The target was a virulence protein from Bacteroidota: MMNRGCIKIKENSKNRMTVEVKLVNCTLWVTKYEMADLFNVFVSTIDRNLRAIFGSGLIHQEKVTRTCKYENNGHQCEVTLYNLEVLIFMSYRIASYEAQAFRKWITKALIEYTRSKTEKDKDILVIYKLSQKHPAITFN

The starting nanobody, numbered sequentially along its chain, was: QLQLVESGGGLVQAGGSMRLSCAASGSIIGSKMGWHRQAPGKQRELVAAIYGESARYDDSVKGRFTISRDNTKNTVYLQMNSLKVEDTAVYYCARRDSENSLTIYWGQGTQVTVSS

Computed backbone of the complex, before any changes:
Amino acid sequence: MMNRGCIKIKENSKNRMTVEVKLVNCTLWVTKYEMADLFNVFVSTIDRNLRAIFGSGLIHQEKVTRTCKYENNGHQCEVTLYNLEVLIFMSYRIASYEAQAFRKWITKALIEYTRSKTEKDKDILVIYKLSQKHPAITFN
Amino acid sequence: QLQLVESGGGLVQAGGSMRLSCAASGSIIGSKMGWHRQAPGKQRELVAAIYGESARYDDSVKGRFTISRDNTKNTVYLQMNSLKVEDTAVYYCARRDSENSLTIYWGQGTQVTVSS
């Protein structure tokens, strides 16, 4: 098995959620069983949501999956690995407390990234297209 | 020091039945209890969970397995019917102190072997 990275969702002694992530080549790779364990749900729940995710057309399955071969008791076996992008999509389909913790981690990571970029590149060009006659009932 | 002790595993023929028990060292009231299994060479997976009186199952065992609890005995059960060879695994009892706790306490496991 190649180095796949890892992720753990823990509760410390003060009942605060922590998410520990180790990335390899800017991503990680997990099996559906590892997703089920991480999010504390049934594997069949993961299976159903994987079908929904790939059926949506939002991500291309070949780009976010890999097949990994390994030996088990003298038998050649295969397992499908899913990358971080799949894990992120999955976390928004699962209602578990663990998935909630993962979504909070995503939000924090994004905010910290944007804060780092803003402090370095403070000259941000913002272009507004403002209409003087936008309908009052349209707020897009 | 929370302890979970599984019992009731063993050898059974396909189509048979078996009942697993998990005795907790303390009250299970308010806890989410579950059964996981790990087949040889495979990763551990949740098969059944119970919170209060609400029981849920993986699709692979639905209709064949029943999880139940006895709060007066601090014990959780897994009734397994219509057993298949693919149900062969070590079965682990798991406890979470609440629905929103990330900490899981594990038992030592009990072997279930289903022969054809």

Every structure and binding outcome described here was computed, and none was measured.

## Variant 1: G52E, S98P

Pairing G52E in CDR2 with S98P in CDR3 left the nanobody far behind the starting design, the initial reference, in the prediction. Neither original residue had a steady contact with the target, and the variant could not be placed reliably. Contacts did not explain the loss, though removing a glycine and adding a proline both restrict the backbone.

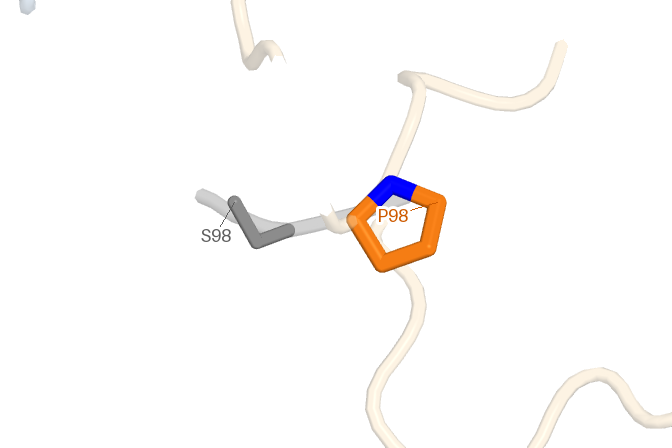
S98P overlaid on the reference pose, old side chain gray and new orange, with no target residue (blue in other close-ups) near enough to draw. Each close-up shows one of several predicted models, with close polar atoms joined by dashes; the discussion ignores those that don't recur across predictions.

## Variant 2: A55P, T103I

With A55P in CDR2 and T103I in CDR3, the design was much less likely to bind, by the model. Binder A55 had made no consistent contact, and T103 had only grazed target E11. No dependable pose emerged. Proline may have distorted CDR2, but the effects of the two replacements could not be separated.

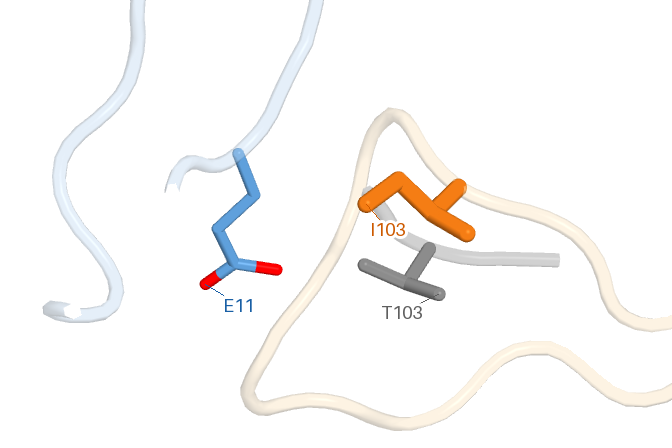
T103I beside target E11, with the variant laid onto the reference pose.

## Variant 3: R56N, L102F

The replacements R56N in CDR2 and L102F in CDR3 came out far behind in the prediction. Binder R56 had rested against target F42, while L102 had nestled among target I9, K10, E11, M17, Y97 and E98, its backbone hydrogen-bonded to E11. The new pose was uncertain, but asparagine offers an aromatic ring less surface than arginine does, and phenylalanine may have fitted poorly in the leucine's place.

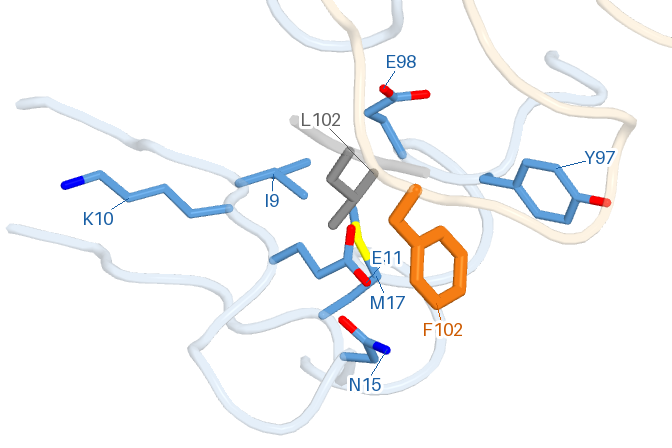
L102F among target I9, K10, E11, M17, Y97 and E98.

## Variant 4: D97P, S101G, L102F, T103I

Changing CDR3 through D97P, S101G, L102F and T103I made binding far less likely, by the model. Of these binder positions, only L102 had been well engaged: S101 had brushed target E11 and E98, T103 had brushed E11, and D97 had no regular partner. The complex was poorly defined, perhaps because the leucine was lost or because proline and glycine reshaped the loop around it.

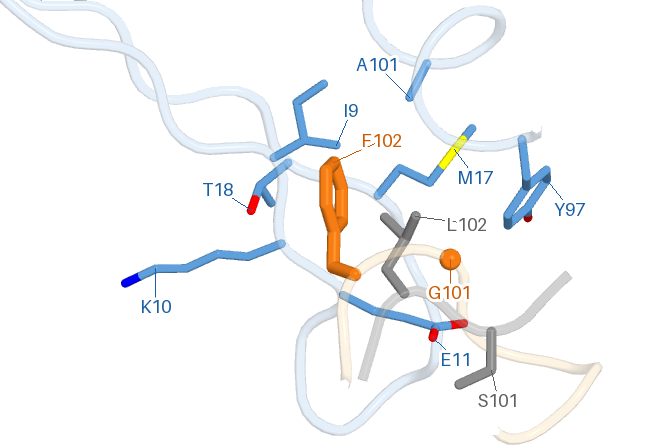
L102F and S101G superposed on the reference pose, near target I9, E11, M17, Y97 and A101.

## Variant 5: D58E, R96G

The variant carrying D58E in CDR2 and R96G in CDR3 fell far behind in the prediction. Binder D58 had lain against target F42 and hydrogen-bonded to the backbone of V43 and S44 and to the S44 side chain. Binder R96 had contacted target N40 and formed a salt bridge with E98. No trustworthy pose remained. Glycine cannot supply that bridge, and glutamate's extra methylene may have carried the carboxylate past its partners.

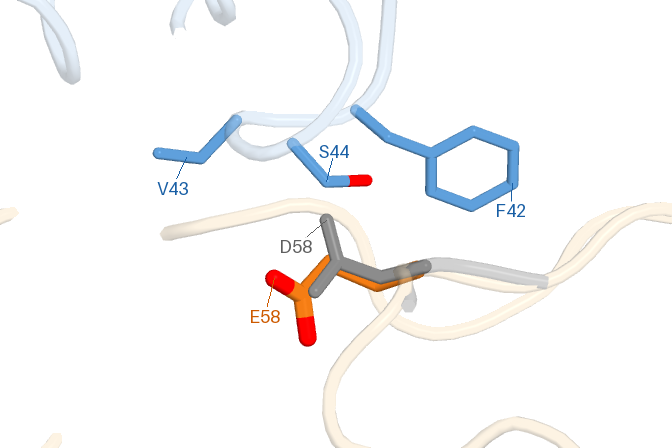
D58E on the reference pose, with target F42, V43 and S44.

## Variant 6: A49I, Y57M, N100V, T103Y

By the model, A49I and Y57M in CDR2 together with N100V and T103Y in CDR3 left the nanobody much less likely to bind. Binder N100 had leaned on target Y97, whereas A49 and Y57 had only skimmed target F42, and T103 target E11. With no reliable placement, crowding by the larger residues at 49 and 103 was only one possible cause.

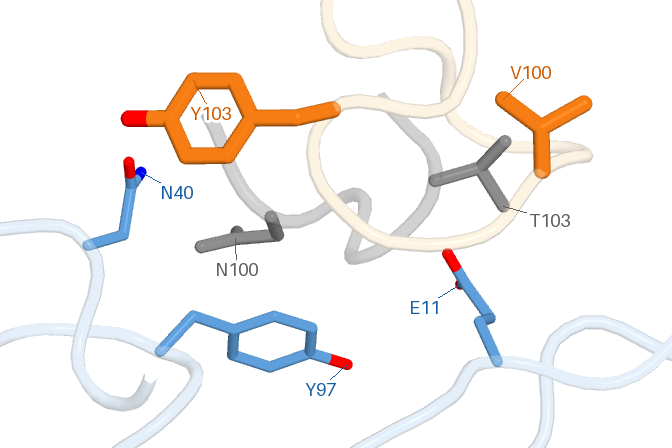
N100V and T103Y overlaid on the reference pose, near target E11, N40 and Y97.

## Variant 7: K32R, S101P

The combination of K32R in CDR1 and S101P in CDR3 came out ahead in the prediction and became the reference. Binder K32 had hardly reached target N40, but R32 lay against target Y97. Binder P101 met target Y97 and A101, where the serine had only grazed E11 and E98. A flat guanidinium group and a proline ring both suit an aromatic neighbor, and proline may also have steadied the loop, although neither replacement was tested alone.

The pose also shifted. Binder E45 gained contact with target V43, and binder L46 with target V41. Binder R56 hydrogen-bonded to the backbone of target N40, while D58 lost its hydrogen bonds to target V43 and S44.

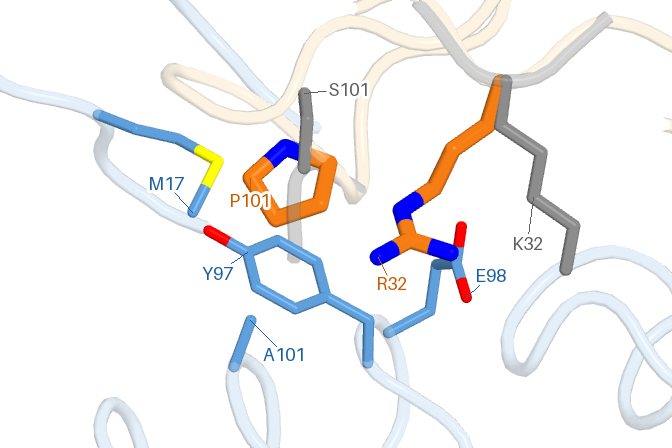
S101P and K32R with target M17, Y97, E98 and A101, the old binder laid onto the new pose.

## Variant 8: G52E, S54T, E99S, T103I

Adding G52E and S54T in CDR2 and E99S and T103I in CDR3 put the design far ahead in the prediction, and all four joined R32 and P101 in the new reference. Binder I103 sat against target E11, whereas T103 in the preceding pose had contacted target I9. Positions 52, 54 and 99 had no steady contact before or after.

The nanobody moved again. Its R32 gained a hydrogen bond to target Y97, its H36 gained one to target N40, and its Q43 met target E34. Binder E45 left target Y33, and binder R56 and R96 lost hydrogen bonds to the backbone of target N40 and D37, respectively. The benefit may have come from this reseating, with no single replacement identifiable as the cause. G52E and T103I had each appeared in a losing variant, so context apparently mattered.

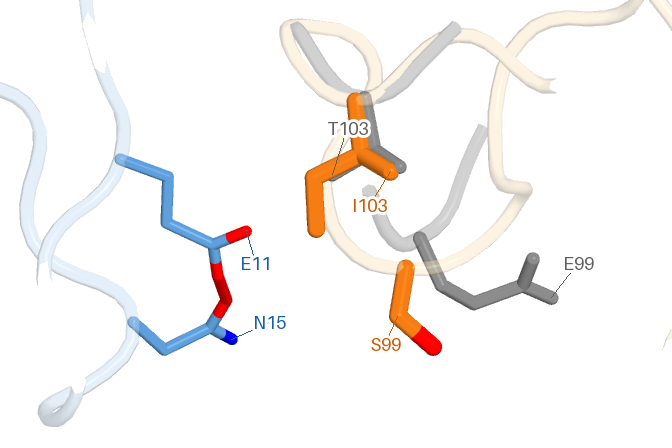
T103I and E99S near target E11 and N15, the old binder laid onto the new pose.

## Variant 9: D58N, R96W, P101E, L102Y

Against this reference, D58N in CDR2 with R96W, P101E and L102Y in CDR3 was far less likely to bind, by the model. In the reference, binder D58 again hydrogen-bonded to target V43 and S44, and R96 formed a salt bridge with target E98. Binder R96, P101 and L102 all contacted target Y97. The variant had no convincing pose. Removing a positive charge and adding a negative one near target E98 plausibly contributed.

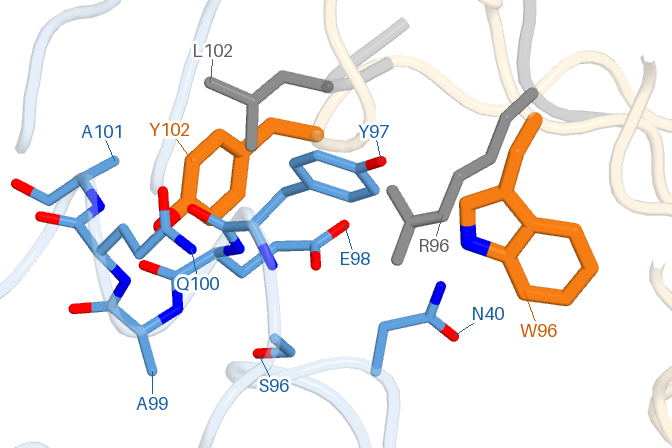
L102Y and R96W on the reference pose, near target N40, Y97, E98 and A101.

## Variant 10: R56M, D58F, R96A, L102V

The prediction placed R56M and D58F in CDR2, combined with R96A and L102V in CDR3, far behind the reference. Binder R56 and D58 had both touched target F42, which might seem to invite hydrophobic residues. However, phenylalanine cannot reproduce the aspartate's hydrogen bonds, alanine cannot pair with target E98, and valine has less reach than leucine toward target M17 and A101. Any of these could have mattered, as the pose was unresolved.

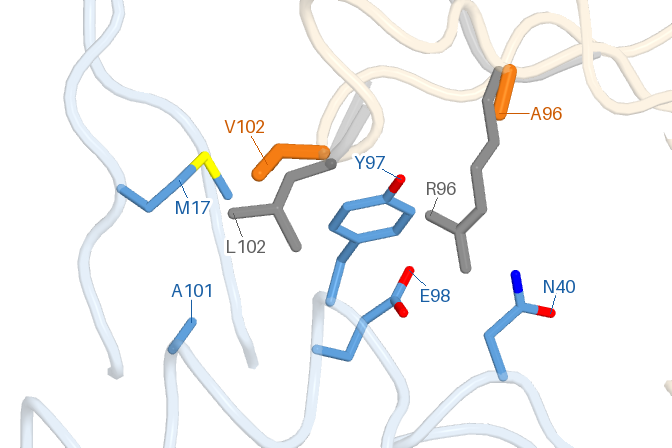
L102V and R96A superposed on the reference pose, with target M17, N40, Y97, E98 and A101.

## Variant 11: R96E, P101I

Two CDR3 replacements, R96E and P101I, made the design much less likely to bind, by the model. Both original residues had rested on target Y97, and no secure placement was found without them. Reversing the charge at binder 96 probably turned attraction to target E98 into repulsion, while isoleucine kept a hydrophobic surface at 101 but gave up proline's backbone restraint.

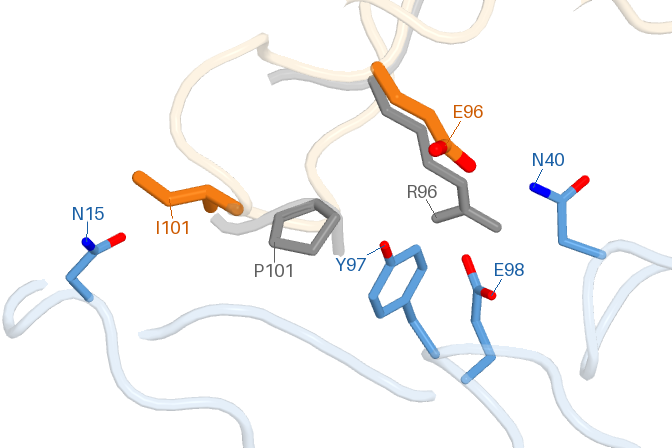
R96E and P101I overlaid on the reference pose, beside target N15, N40, Y97 and E98.

## Variant 12: R56K, Y57I, D58T, N100D

With R56K, Y57I and D58T in CDR2 and N100D in CDR3, the nanobody came out far behind in the prediction. Binder residues 56 to 58 had faced target F42, with Y57 only just touching, and N100 had grazed target N15 and M17. The new contacts could not be assigned. Threonine's hydroxyl may have been a poor substitute for a carboxylate beside target V43 and S44.

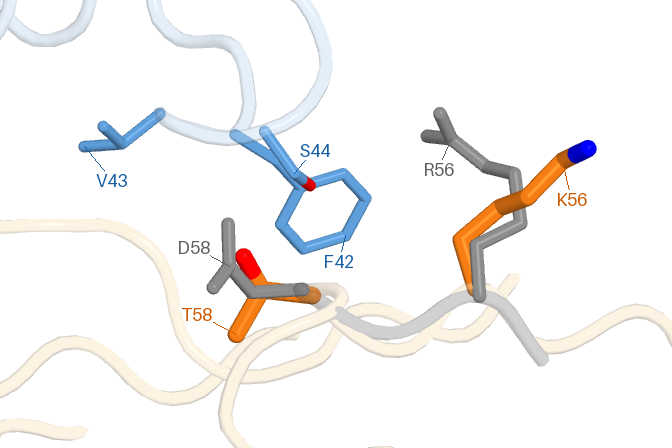
D58T and R56K on the reference pose, with target F42, V43 and S44.

## Variant 13: R32K, L102F

Binding became far less likely, by the model, after R32K in CDR1 and L102F in CDR3. Binder R32 had hydrogen-bonded to target Y97, and L102 had fitted among target M17, Y97, E98 and A101. The variant could not be positioned with confidence. Since charge and hydrophobicity were preserved, side-chain shape probably mattered at one or both sites.

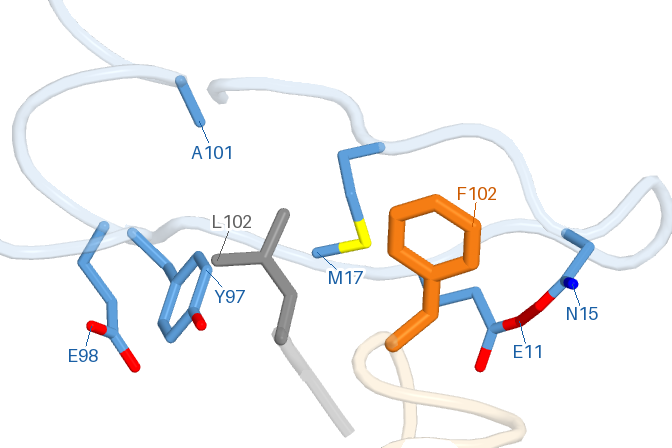
L102F laid onto the reference pose, among target E11, N15, M17, Y97, E98 and A101.

## Variant 14: A49I, N100Y

A49I in CDR2 and N100Y in CDR3 together landed far behind in the prediction. Both binder residues had been marginal, A49 near target F42 and N100 near target N15 and M17, so lost contacts explained little. The larger side chains may have lacked room, but there was no dependable pose to confirm it.

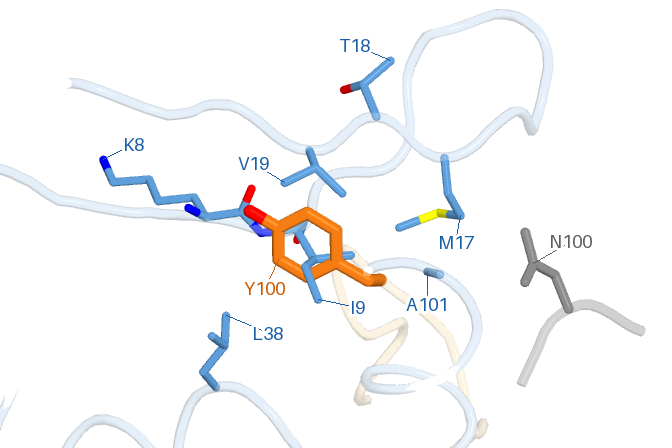
N100Y on the reference pose, near target K8, I9, M17, T18, V19, L38 and A101.

## Variant 15: R32K, S99E, P101S, L102F

The design with R32K in CDR1 and S99E, P101S and L102F in CDR3 was much less likely to bind, by the model. Binder S99 had no steady partner, but R32, P101 and L102 had all engaged target Y97. Disturbing that cluster was a reasonable explanation, though the variant's own interface remained undefined.

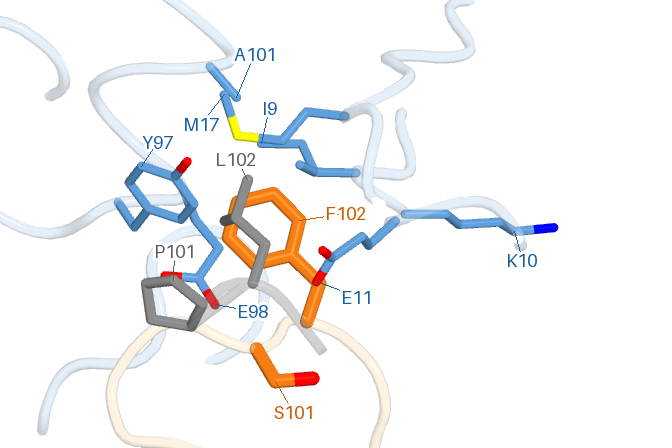
L102F and P101S with target I9, K10, E11, M17, Y97, E98 and A101.

## Variant 16: L102Y, I103A

The adjacent CDR3 replacements L102Y and I103A finished far behind in the prediction. Binder Y102 kept contact with target M17 but lay against E11, N15 and R16 instead of Y97, E98 and A101. Binder A103 scarcely reached target E11, and R32 lost its hydrogen bond to target Y97. This suggested that tyrosine did not fit the leucine's niche beside the helix, although trimming residue 103 may have contributed too.

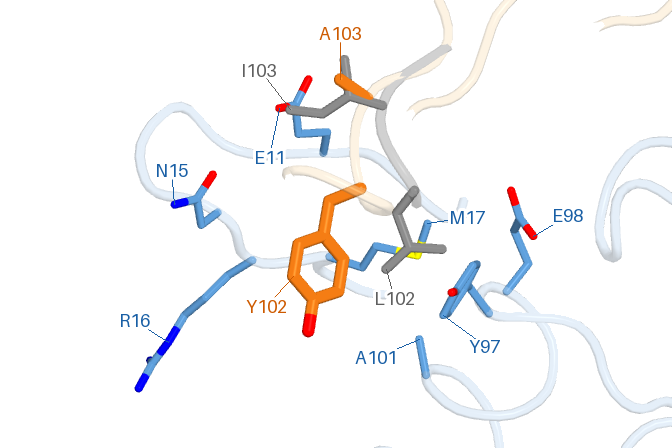
L102Y and I103A among target E11, N15, R16, M17, Y97, E98 and A101.

## Variant 17: R32K, P101S

Restoring two starting residues, through R32K in CDR1 and P101S in CDR3, made the nanobody far less likely to bind, by the model. The arginine had hydrogen-bonded to target Y97 and the proline had lain against it, and no reliable pose survived their removal. This exact reversal of variant 7's replacements supported the value of the pair without showing which mattered more.

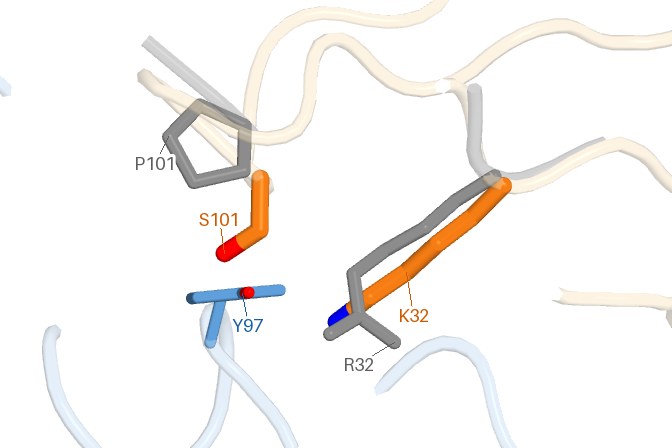
P101S and R32K around target Y97, overlaid on the reference pose.

## Variant 18: R56S, Y57P, R96H, L102I

Combining R56S and Y57P in CDR2 with R96H and L102I in CDR3 left the design far behind in the prediction. Its placement was uncertain, and several causes were plausible. Serine lacks the reach of binder R56 toward target F42, and proline could have bent the backbone beside binder D58. Mostly neutral histidine is a poor partner for target E98, while isoleucine branches differently from the leucine that had met target M17 and Y97.

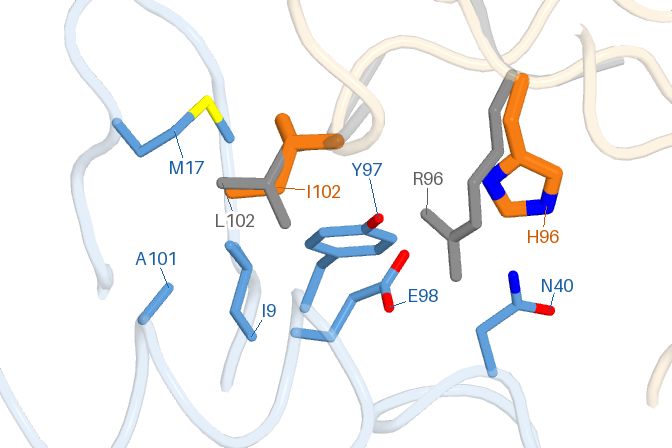
L102I and R96H on the reference pose, with target I9, M17, N40, Y97, E98 and A101.

## The final design and what the target wants

Variant 8 was the best design overall, far ahead of the start in the prediction and with a confidently modelled interface. It carried K32R, G52E, S54T, E99S, S101P and T103I: QLQLVESGGGLVQAGGSMRLSCAASGSIIGSRMGWHRQAPGKQRELVAAIYEETARYDDSVKGRFTISRDNTKNTVYLQMNSLKVEDTAVYYCARRDSSNPLIIYWGQGTQVTVSS

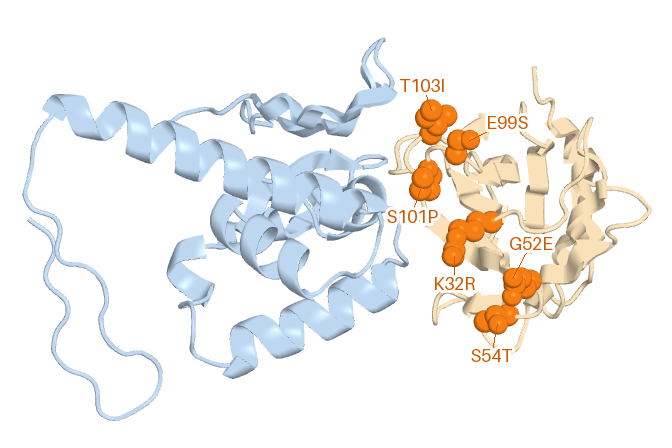
The whole final complex, target pale blue and binder pale orange, with side chains that differ from the start as orange spheres.

The predictions favored a binder that engaged two patches. Around target Y97 and E98, they favored arginine at binder 32 for a hydrogen bond, arginine at 96 for a salt bridge, proline at 101 against the tyrosine, and leucine at 102 reaching target M17 and A101. Isoleucine at 103 added contact with target E11.

Around target F42 and S44, they favored a long arginine at binder 56 and a short, hydrogen-bonding aspartate at 58. Framework residues, never varied, completed the surface: binder L46 met target V41 and F42, binder H36 and Q43 hydrogen-bonded to target N40 and D37, and binder R44 and D59 formed salt bridges with target D37 and R48, respectively.

The predictions disfavored variants that replaced binder R56, D58 or R96, undid the R32 and P101 pair, added bulk at 49, or put aromatic or beta-branched residues at 102. Because every variant changed several residues, these preferences were inferred from combinations, but even conservative replacements at the main contacts of the final design are best treated with caution.